# Side-chain recognition between a minibinder and a DUF4440 protein

The starting design was a helical minibinder of 65 residues, set against a DUF4440 domain-containing protein from Pseudomonadota.

Target sequence: MKDEDITAYIRELSQRKFRWKTGRNVDLVEDLFDDAMEFIHITGHESSKAEWIAEMRSGRFIYERITPKCEPTVKQVGNTAILDGRALFDVNMRGVRATFDIGYTEVYELKDGKWKLVSLKTHPY

Starting binder sequence: QEDIDDLIRVLRKLLRLLGDDDEELAEIAMRFIRPVSDDKDPERRRKILRQMIYIVMERLGLPPF

Predicted structure:
């Protein structure tokens, strides 16, 4: 697969991830996430895949709508792809609805023929 | 742009979820909820309220986006 094809694929995969989040396809989100995935909260705190998946599966954290604000940029080096984007997140946090304008950096790695999300960092705009 | 009243609403609701789990954090957050009739820097106030919301979210164990 050529570099441009990989870039387009990662861009589409990130968009699919958003559709899975809003559609509550938690098993697909979990499959995309690497088991050792590093989540860096807006505050800089690290959290686990298991905690995040549990919040979504229980319905305690719901993505009601995700609206991209730009076409994300993708840089690919070997088996690593780094995506930077920005979106409005309409979420329901244990019954509290809010909208956040969030920049995000997603790191994907090719593992056993599959691209896995291995790191996510978010920052406010 | 986010409305300051809406940010205060969200923060108050998150603080109710926090309850007594972190009284110091709740006290700090409450200092920034008070309305200001002559706000000369509303963008700075929005930034502070957003930051308090994110800190309370993290303390509650809510995932990053």
């Amino acid at each position: 697969m050529k570099d441009e094809d990989i870039t387009a694929y990662i861009r589409e995969l990130s968009q699919r991830k958003f559709r899975w989040k809003t559609g509550r396809n938690v098993d697909l989100v979990e499959d995309l996430f690497d088991d050792a995935m590093e989540f860096i909260h807006i505050t800089g705190h690290e959290s686990s895949k298991a905690e995040w998946i549990a919040e979504m599966r229980s319905g305690r954290f719901i993505y009601e709508r995700i609206t991209p604000k730009c076409e994300p940029t993708v840089k690919q080096v070997g088996n690593t792809a780094i995506l930077d984007g920005r979106a409005l997140f309409d979420v329901n946090m244990r019954g509290v609805r809010a909208t956040f304008d969030i920049g995000y950096t997603e790191v994907y790695e090719l593992k056993d023929g599959k691209w896995k999300l291995v790191s996510l960092k978010t920052h406010p705009y | 742009q986010e409305d300051i009243d809406d940010l205060i609403r969200v923060l108050r609701k998150l603080l109710r979820l926090l309850g007594d789990d972190d009284e110091e954090l709740a006290e700090i957050a409450m200092r920034f909820i008070r309305p200001v009739s002559d706000d000369k820097d509303p963008e700075r106030r929005r930034k502070i309220l957003r930051q308090m919301i994110y800190i309370v979210m993290e303390r509650l164990g809510l995932p990053p986006f």

The binder's first helix laid V10, K13 and L14 against the target's strand residues M93, V96 and A98. Its third helix covered the target's F100 with I53, Y54 and M57, while E58 reached the target's H41, T43 and H45. A tail running from L62 to F65 ended among the target's aromatic and aliphatic side chains.

No binding measurements enter this account; every structure and effect is a prediction. Each mutant was compared with its parent, the best design up to that point.

## 1. E2A/L60E

The binder's E2, in helix 1, had no lasting target contact, and L60, in helix 3, hydrogen-bonded through its backbone to the target's R94. The pair was predicted to be harmless, without benefit, and the parent was kept. E60 preserved the bond, as suits an interaction that needs no particular side chain.

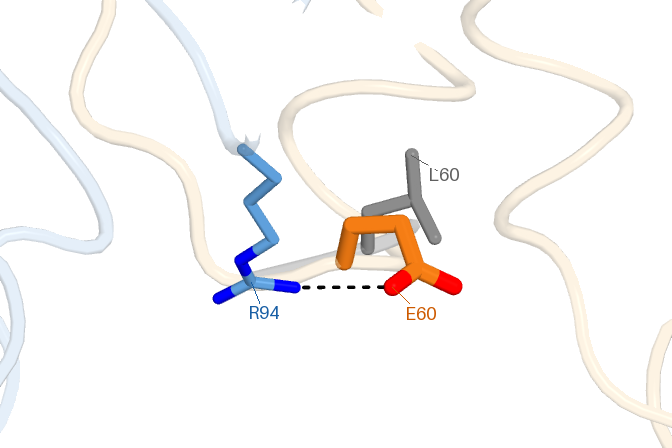
L60E beside the target's R94, with the old side chain gray, the new one orange and target residues blue. In every panel, a dashed line is a polar contact in that particular model; only those that persist from model to model count as bonds in the text.

## 2. L14W/F65M

In helix 1, L14 touched the target's M93 and V96. The terminal F65 nestled among the target's I42, F61, F89, V91, F100 and I102, with a backbone hydrogen bond to its K21. Predicted affinity fell sharply, and the mutant was dropped. No reliable binding arrangement emerged. Tryptophan may have crowded its site, or methionine may have replaced the ring poorly.

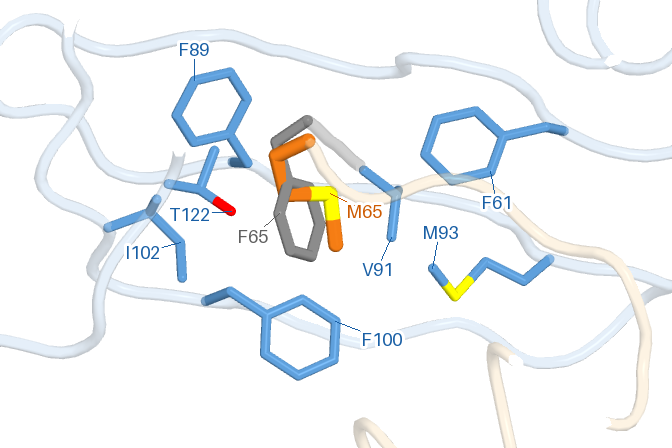
F65M among the target's F61, F89, V91, F100 and I102.

## 3. Y54F

Y54, in helix 3, rested on the target's I42, F100 and P124. Removing its hydroxyl was expected to help, and this mutant became the parent. F54 kept those neighbors and added the target's I102, although F65 lost touch with I42. The hydroxyl had shown no hydrogen bond to the target, so burying it in this nonpolar patch probably carried a cost.

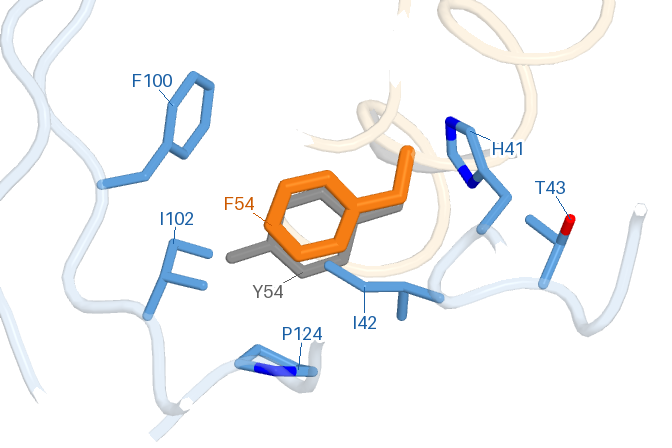
Y54F with the target's I42, F100, I102 and P124.

## 4. E2Q/L62Y

E2 lay clear of the target, while L62, in the tail, touched the target's F61, M93 and R94. The pair was predicted to stabilize the complex and was carried forward. Q2 also stayed clear, and Y62 lay against the target's R60, F61 and M93. The binder's L17 gained contact with the target's V96, while L60 lost its bond to R94. The broad ring is a plausible source of the gain, but neither substitution was tried alone.

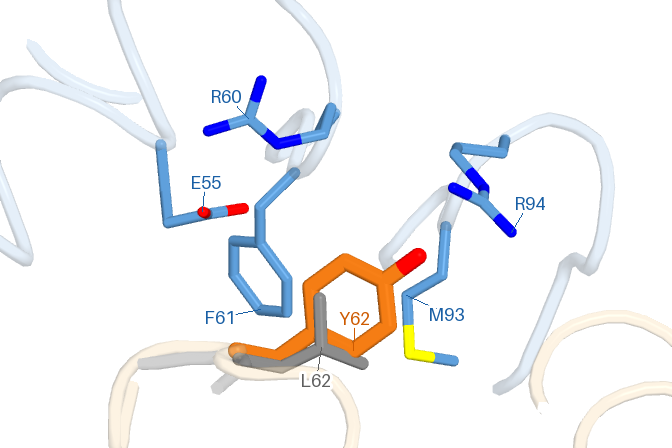
L62Y near the target's R60, F61, M93 and R94.

## 5. Y62V

Y62 spanned the target's R60, F61 and M93. Valine in its place was predicted to be harmful, so tyrosine stayed. V62 touched the target's R60, F61 and R94 but missed M93, and the binder's F54 and M57 lost the target's P124 and F100, respectively. A short, branched side chain probably covered this surface less well.

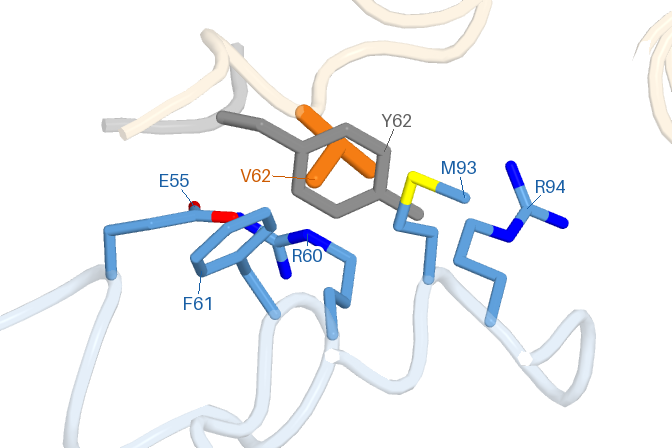
Y62V near the target's R60, F61, M93 and R94.

## 6. L17Q

L17, in helix 1, leaned on the target's R94 and V96. With glutamine there, predicted affinity rose, giving a new parent. Q17 still lay against the target's R94, and now hydrogen-bonded both to it and to the backbone of M93. An amide can donate and accept hydrogen bonds, which probably suited this polar edge better than leucine's hydrocarbon.

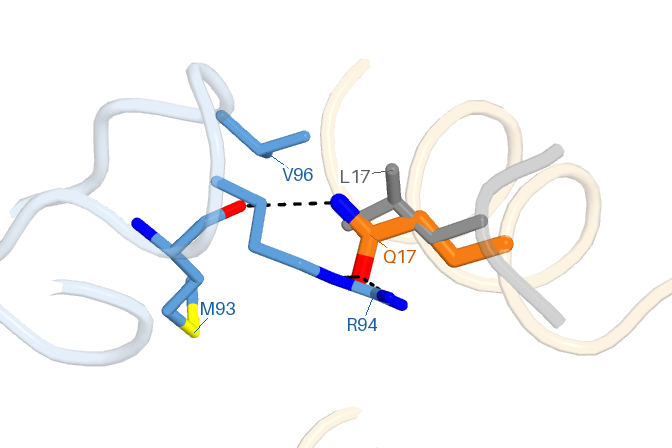
L17Q beside the target's M93, R94 and V96.

## 7. E58D

E58, in helix 3, touched the target's H41, T43 and H45 and hydrogen-bonded to T43. The shorter acid was predicted to be tolerated but no better, and was not adopted. D58 kept the same neighbors and bonded to T43 and H45, suggesting that either carboxylate could reach this polar cluster.

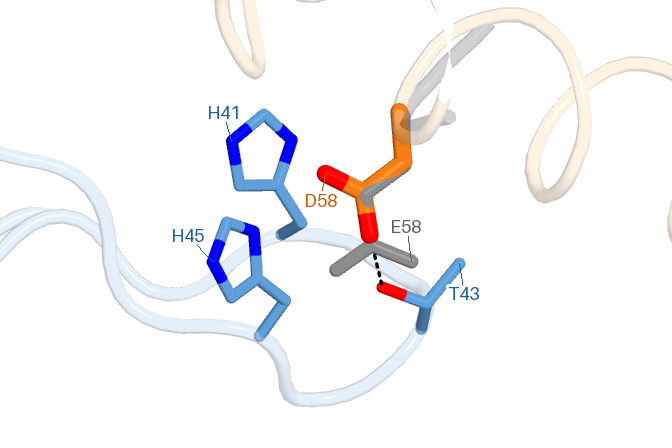
E58D with the target's H41, T43 and H45.

## 8. I53V/F65Y

I53, in helix 3, touched the target's F100, and F65 occupied the pocket lined by the target's F61, F89, V91, F100 and I102. The pair was predicted to be severely damaging and was discarded. V53 retained its contact. Y65, however, moved away from the target's F61, V91 and F100 toward F18, Y104 and L120, and hydrogen-bonded to E106. The hydroxyl may have drawn the ring from its seat, though a contribution from V53 could not be excluded.

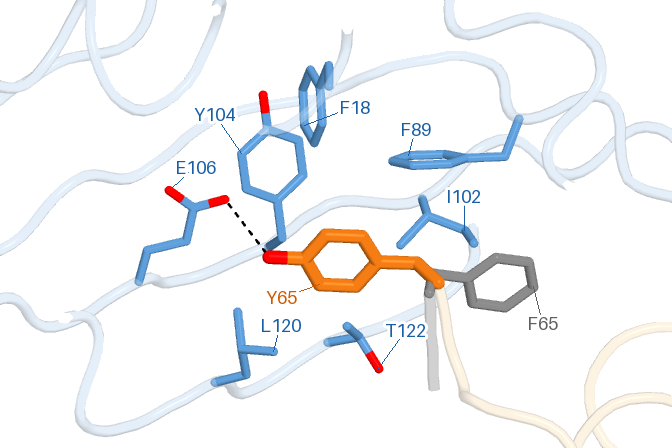
F65Y among the target's F18, F89, Y104, E106 and L120.

## 9. Q17E

Q17 hydrogen-bonded to the target's R94 and the backbone of M93. Exchanging amide for acid was expected to hurt badly, and glutamine remained. E17 formed salt bridges with the target's R60 and R94 but lacked the bond to M93, and the binder's L14 lost the target's V96. A carboxylate cannot donate to a backbone carbonyl, and exposed salt bridges were probably poor compensation.

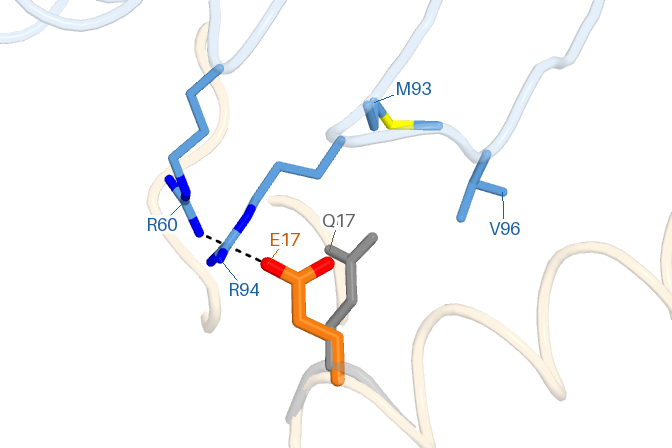
Q17E near the target's R60, M93, R94 and V96.

## 10. G61Y

G61, at the start of the binder's tail, only grazed the target's E55. Tyrosine was predicted to destabilize the complex greatly and was rejected. The mutant could not be placed on the target with confidence, so contacts offered no explanation. Glycine may have allowed a backbone turn that larger residues resist.

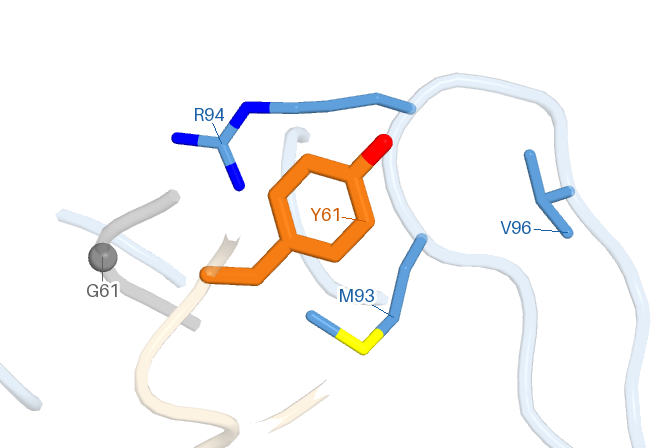
G61Y with the target's M93, R94 and V96.

## 11. Q17D

The parent's Q17 bridged the target's M93 backbone and R94. With aspartate, predicted affinity fell steeply, and the parent stood. D17 made a salt bridge with the target's R94, but the binder shifted: L14 left the target's M93 and V96, and V10 moved onto them from A98. Like glutamate, aspartate lacked a hydrogen-bond donor, and its shorter reach may have pulled helix 1 out of register.

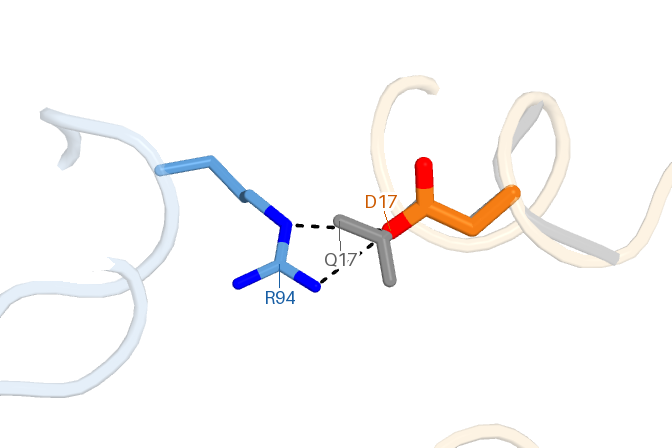
Q17D and the target's R94, with the parent superimposed on the mutant's pose.

## 12. R50L/P64G

R50, in helix 3, scarcely reached the target's Y125. P64, in the tail, touched the target's F39, H41 and W52 and made a backbone hydrogen bond to T122. Together the substitutions were predicted to be advantageous, and both were kept. L50 settled on the target's F100 and P124, and G64 gave up proline's contacts for a backbone bond to the target's Y63. The binder's R46 and L60 gained bonds to the target's Y125 backbone and R60, respectively. A wider nonpolar patch, a more pliable tail or both may have been responsible.

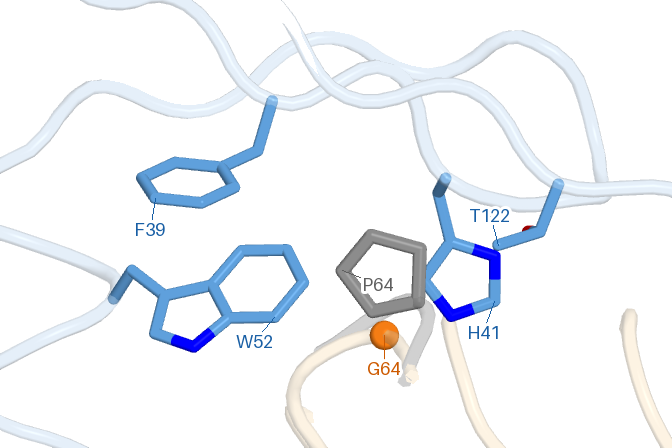
P64G near the target's F39, H41, W52 and T122.

## 13. E58D/F65L

E58 hydrogen-bonded to the target's T43 and H45, while F65 sat against the target's F89, V91, F100 and I102. This combination was predicted to be very harmful and was set aside. D58 merely brushed T43. L65 touched the target's F61, F100 and I102 but not F89 or V91, and its backbone bonded to H41 instead of K21. Since E58D had been neutral in an earlier parent, an underfilled pocket was the likelier cause.

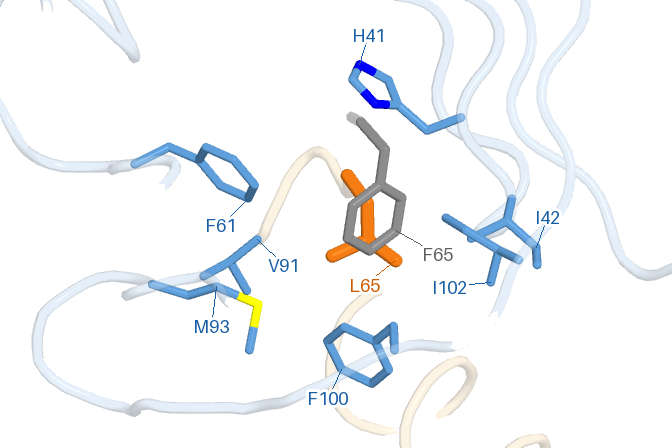
F65L among the target's H41, F61, V91, F100 and I102.

## 14. Q17R/L50G

Q17 bonded to the target's M93 and R94, and L50 covered the target's F100 and P124. The pair was expected to hurt greatly and was not retained. No dependable pose was found. Arginine may have been repelled by the target's R94, while glycine removed a packing side chain and could have weakened helix 3; their shares remained unresolved.

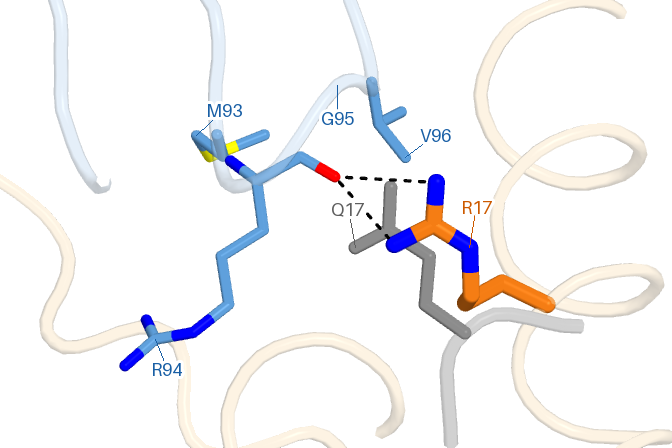
Q17R beside the target's M93, R94, G95 and V96.

## 15. F54H/P63I

F54 lay on the target's I42, F100 and P124, and the tail's P63 on the target's W52, E55 and F61. Predicted affinity was essentially unchanged, so the parent was kept. H54 held I42 and F100 but lost P124. I63 spread across the target's F39, H41, E51, W52 and E55, with a backbone bond to E55. Both substitutions may have been mild, or one may have offset the other.

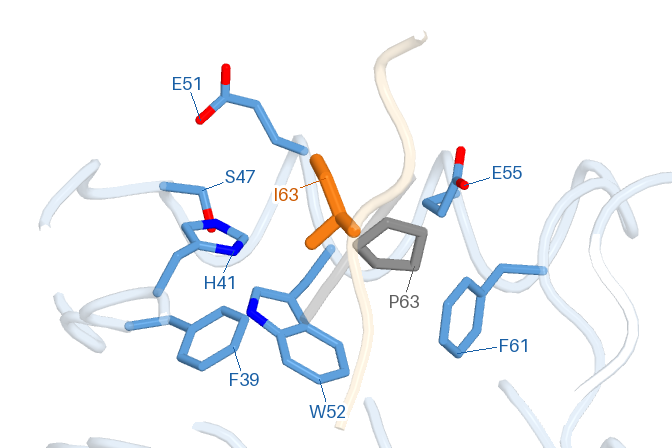
P63I among the target's F39, H41, E51, W52 and E55.

## 16. Q17N/F65L

Q17 linked the target's M93 and R94, and F65 reached the target's F89 and V91 within its pocket. The pair was predicted to destabilize the complex severely and was abandoned. N17 lost glutamine's hydrogen bonds and only skimmed the target's V96, while L65 again missed F89 and V91. Both side chains were plausibly too small for their sites.

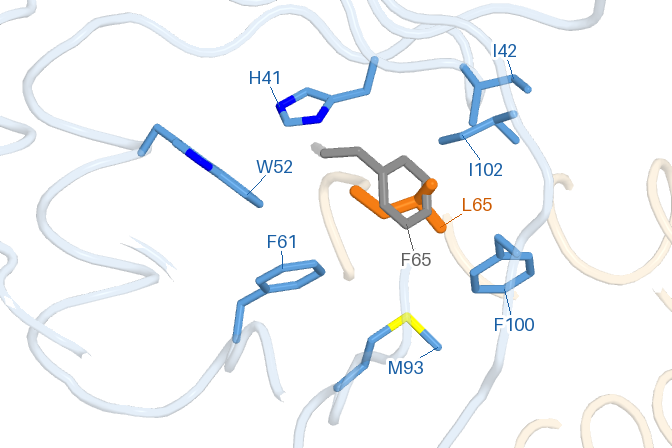
F65L with the target's H41, I42, F61, F100 and I102.

## 17. E58D

In the current parent, E58 touched the target's H41 and bonded to T43 and H45. Aspartate alone was predicted to be harmless but brought no gain, and glutamate stayed. D58 hydrogen-bonded to H41 and T43, so the cluster seemed to offer alternative partners. This also pointed to F65L as the main liability in mutant 13, which had the same parent.

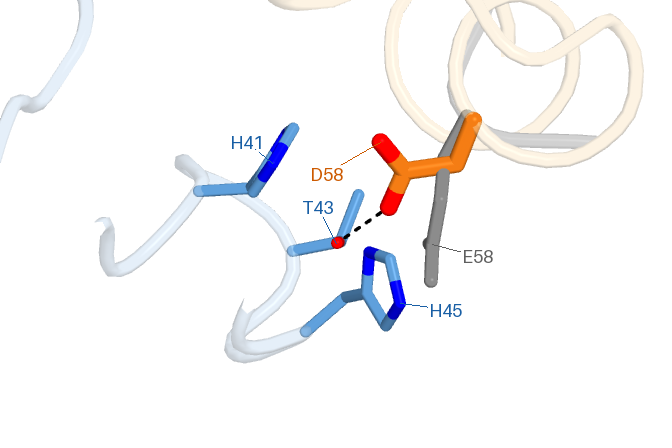
E58D beside the target's H41, T43 and H45.

## 18. I55V/F65W

The binder's I55, in helix 3, made only glancing contact with the target's T43, while F65 filled its nonpolar pocket. Predicted affinity fell a long way, and the mutant was discarded. V55 remained peripheral. W65 kept phenylalanine's contacts and added the target's F61 and T122, but the binder's Q17 no longer lay against the target's R94, and R46 lost its bond to Y125. The contacts explained little of so large a drop, though the bigger ring may have strained the fit.

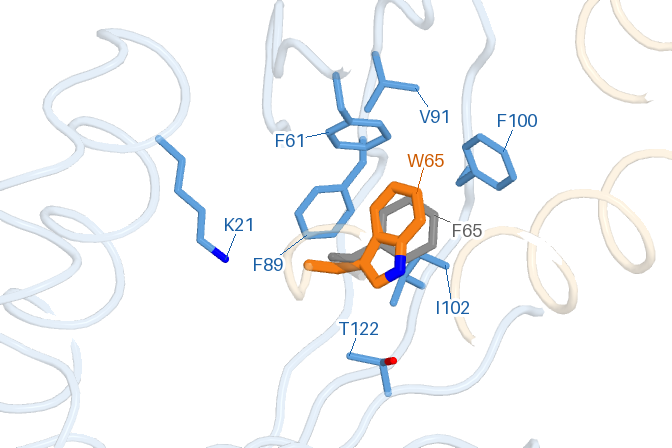
F65W among the target's K21, F61, F89, V91, F100, I102 and T122.

## 19. L60A/F65R

The binder's L60 made a backbone hydrogen bond to the target's R60, and F65 lay among the target's F89, V91, F100 and I102. The pair was predicted to be highly damaging and was rejected. The mutant had no trustworthy pose. Burying a charge in a nonpolar pocket was the likelier problem, although L60A was not tested separately.

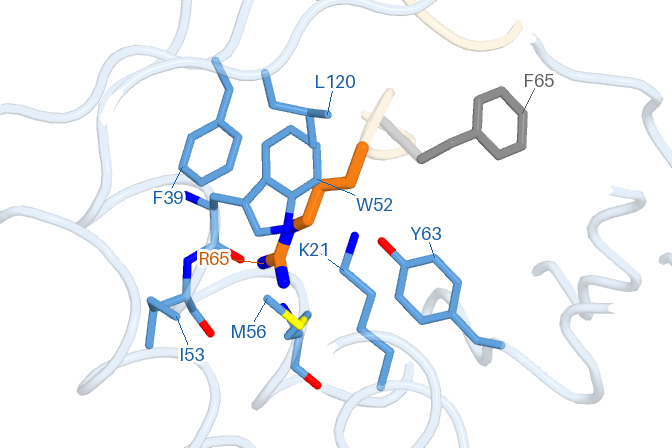
F65R near the target's K21, F39, W52, Y63 and L120, with the mutant superimposed on the parent's pose.

## The resulting design

Mutant 12 was the best overall, carrying E2Q/L17Q/R50L/Y54F/L62Y/P64G. Its predicted affinity was far above that of the starting design, and its interface was modelled with confidence.

Final binder sequence: QQDIDDLIRVLRKLLRQLGDDDEELAEIAMRFIRPVSDDKDPERRRKILLQMIFIVMERLGYPGF

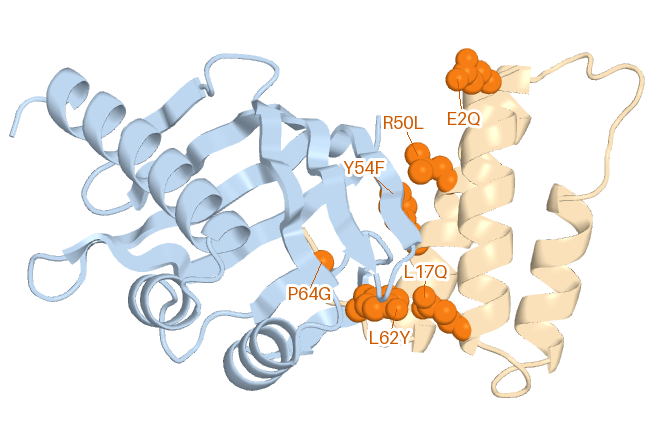
The final complex, with the target pale blue, the binder pale orange and side chains that differ from the start as orange spheres.

## What the target asked of a binder

The predictions favored phenylalanine at binder position 65, in the pocket of the target's F89, V91, F100 and I102. Every mutant that replaced it fared far worse, though each carried a second substitution. They also favored a nonpolar face on helix 3, with L50, I53, F54 and M57 around the target's F100. Phenylalanine outperformed tyrosine at 54, and histidine was tolerated there in company with P63I.

On helix 1, V10, K13 and L14 covered the target's strand residues, and the predictions favored glutamine at 17, long and neutral, to join the target's M93 backbone and R94. Either acid served at binder position 58, beside the target's H41, T43 and H45. In the tail, the preferred design had glycine at 61, tyrosine rather than valine at 62, and glycine at 64, which was tested only with R50L.

The predictions argued against acids at 17, a bulky ring at 61, and changing the size or polarity of the ring at 65. Added salt bridges or extra contacts did not by themselves raise predicted affinity.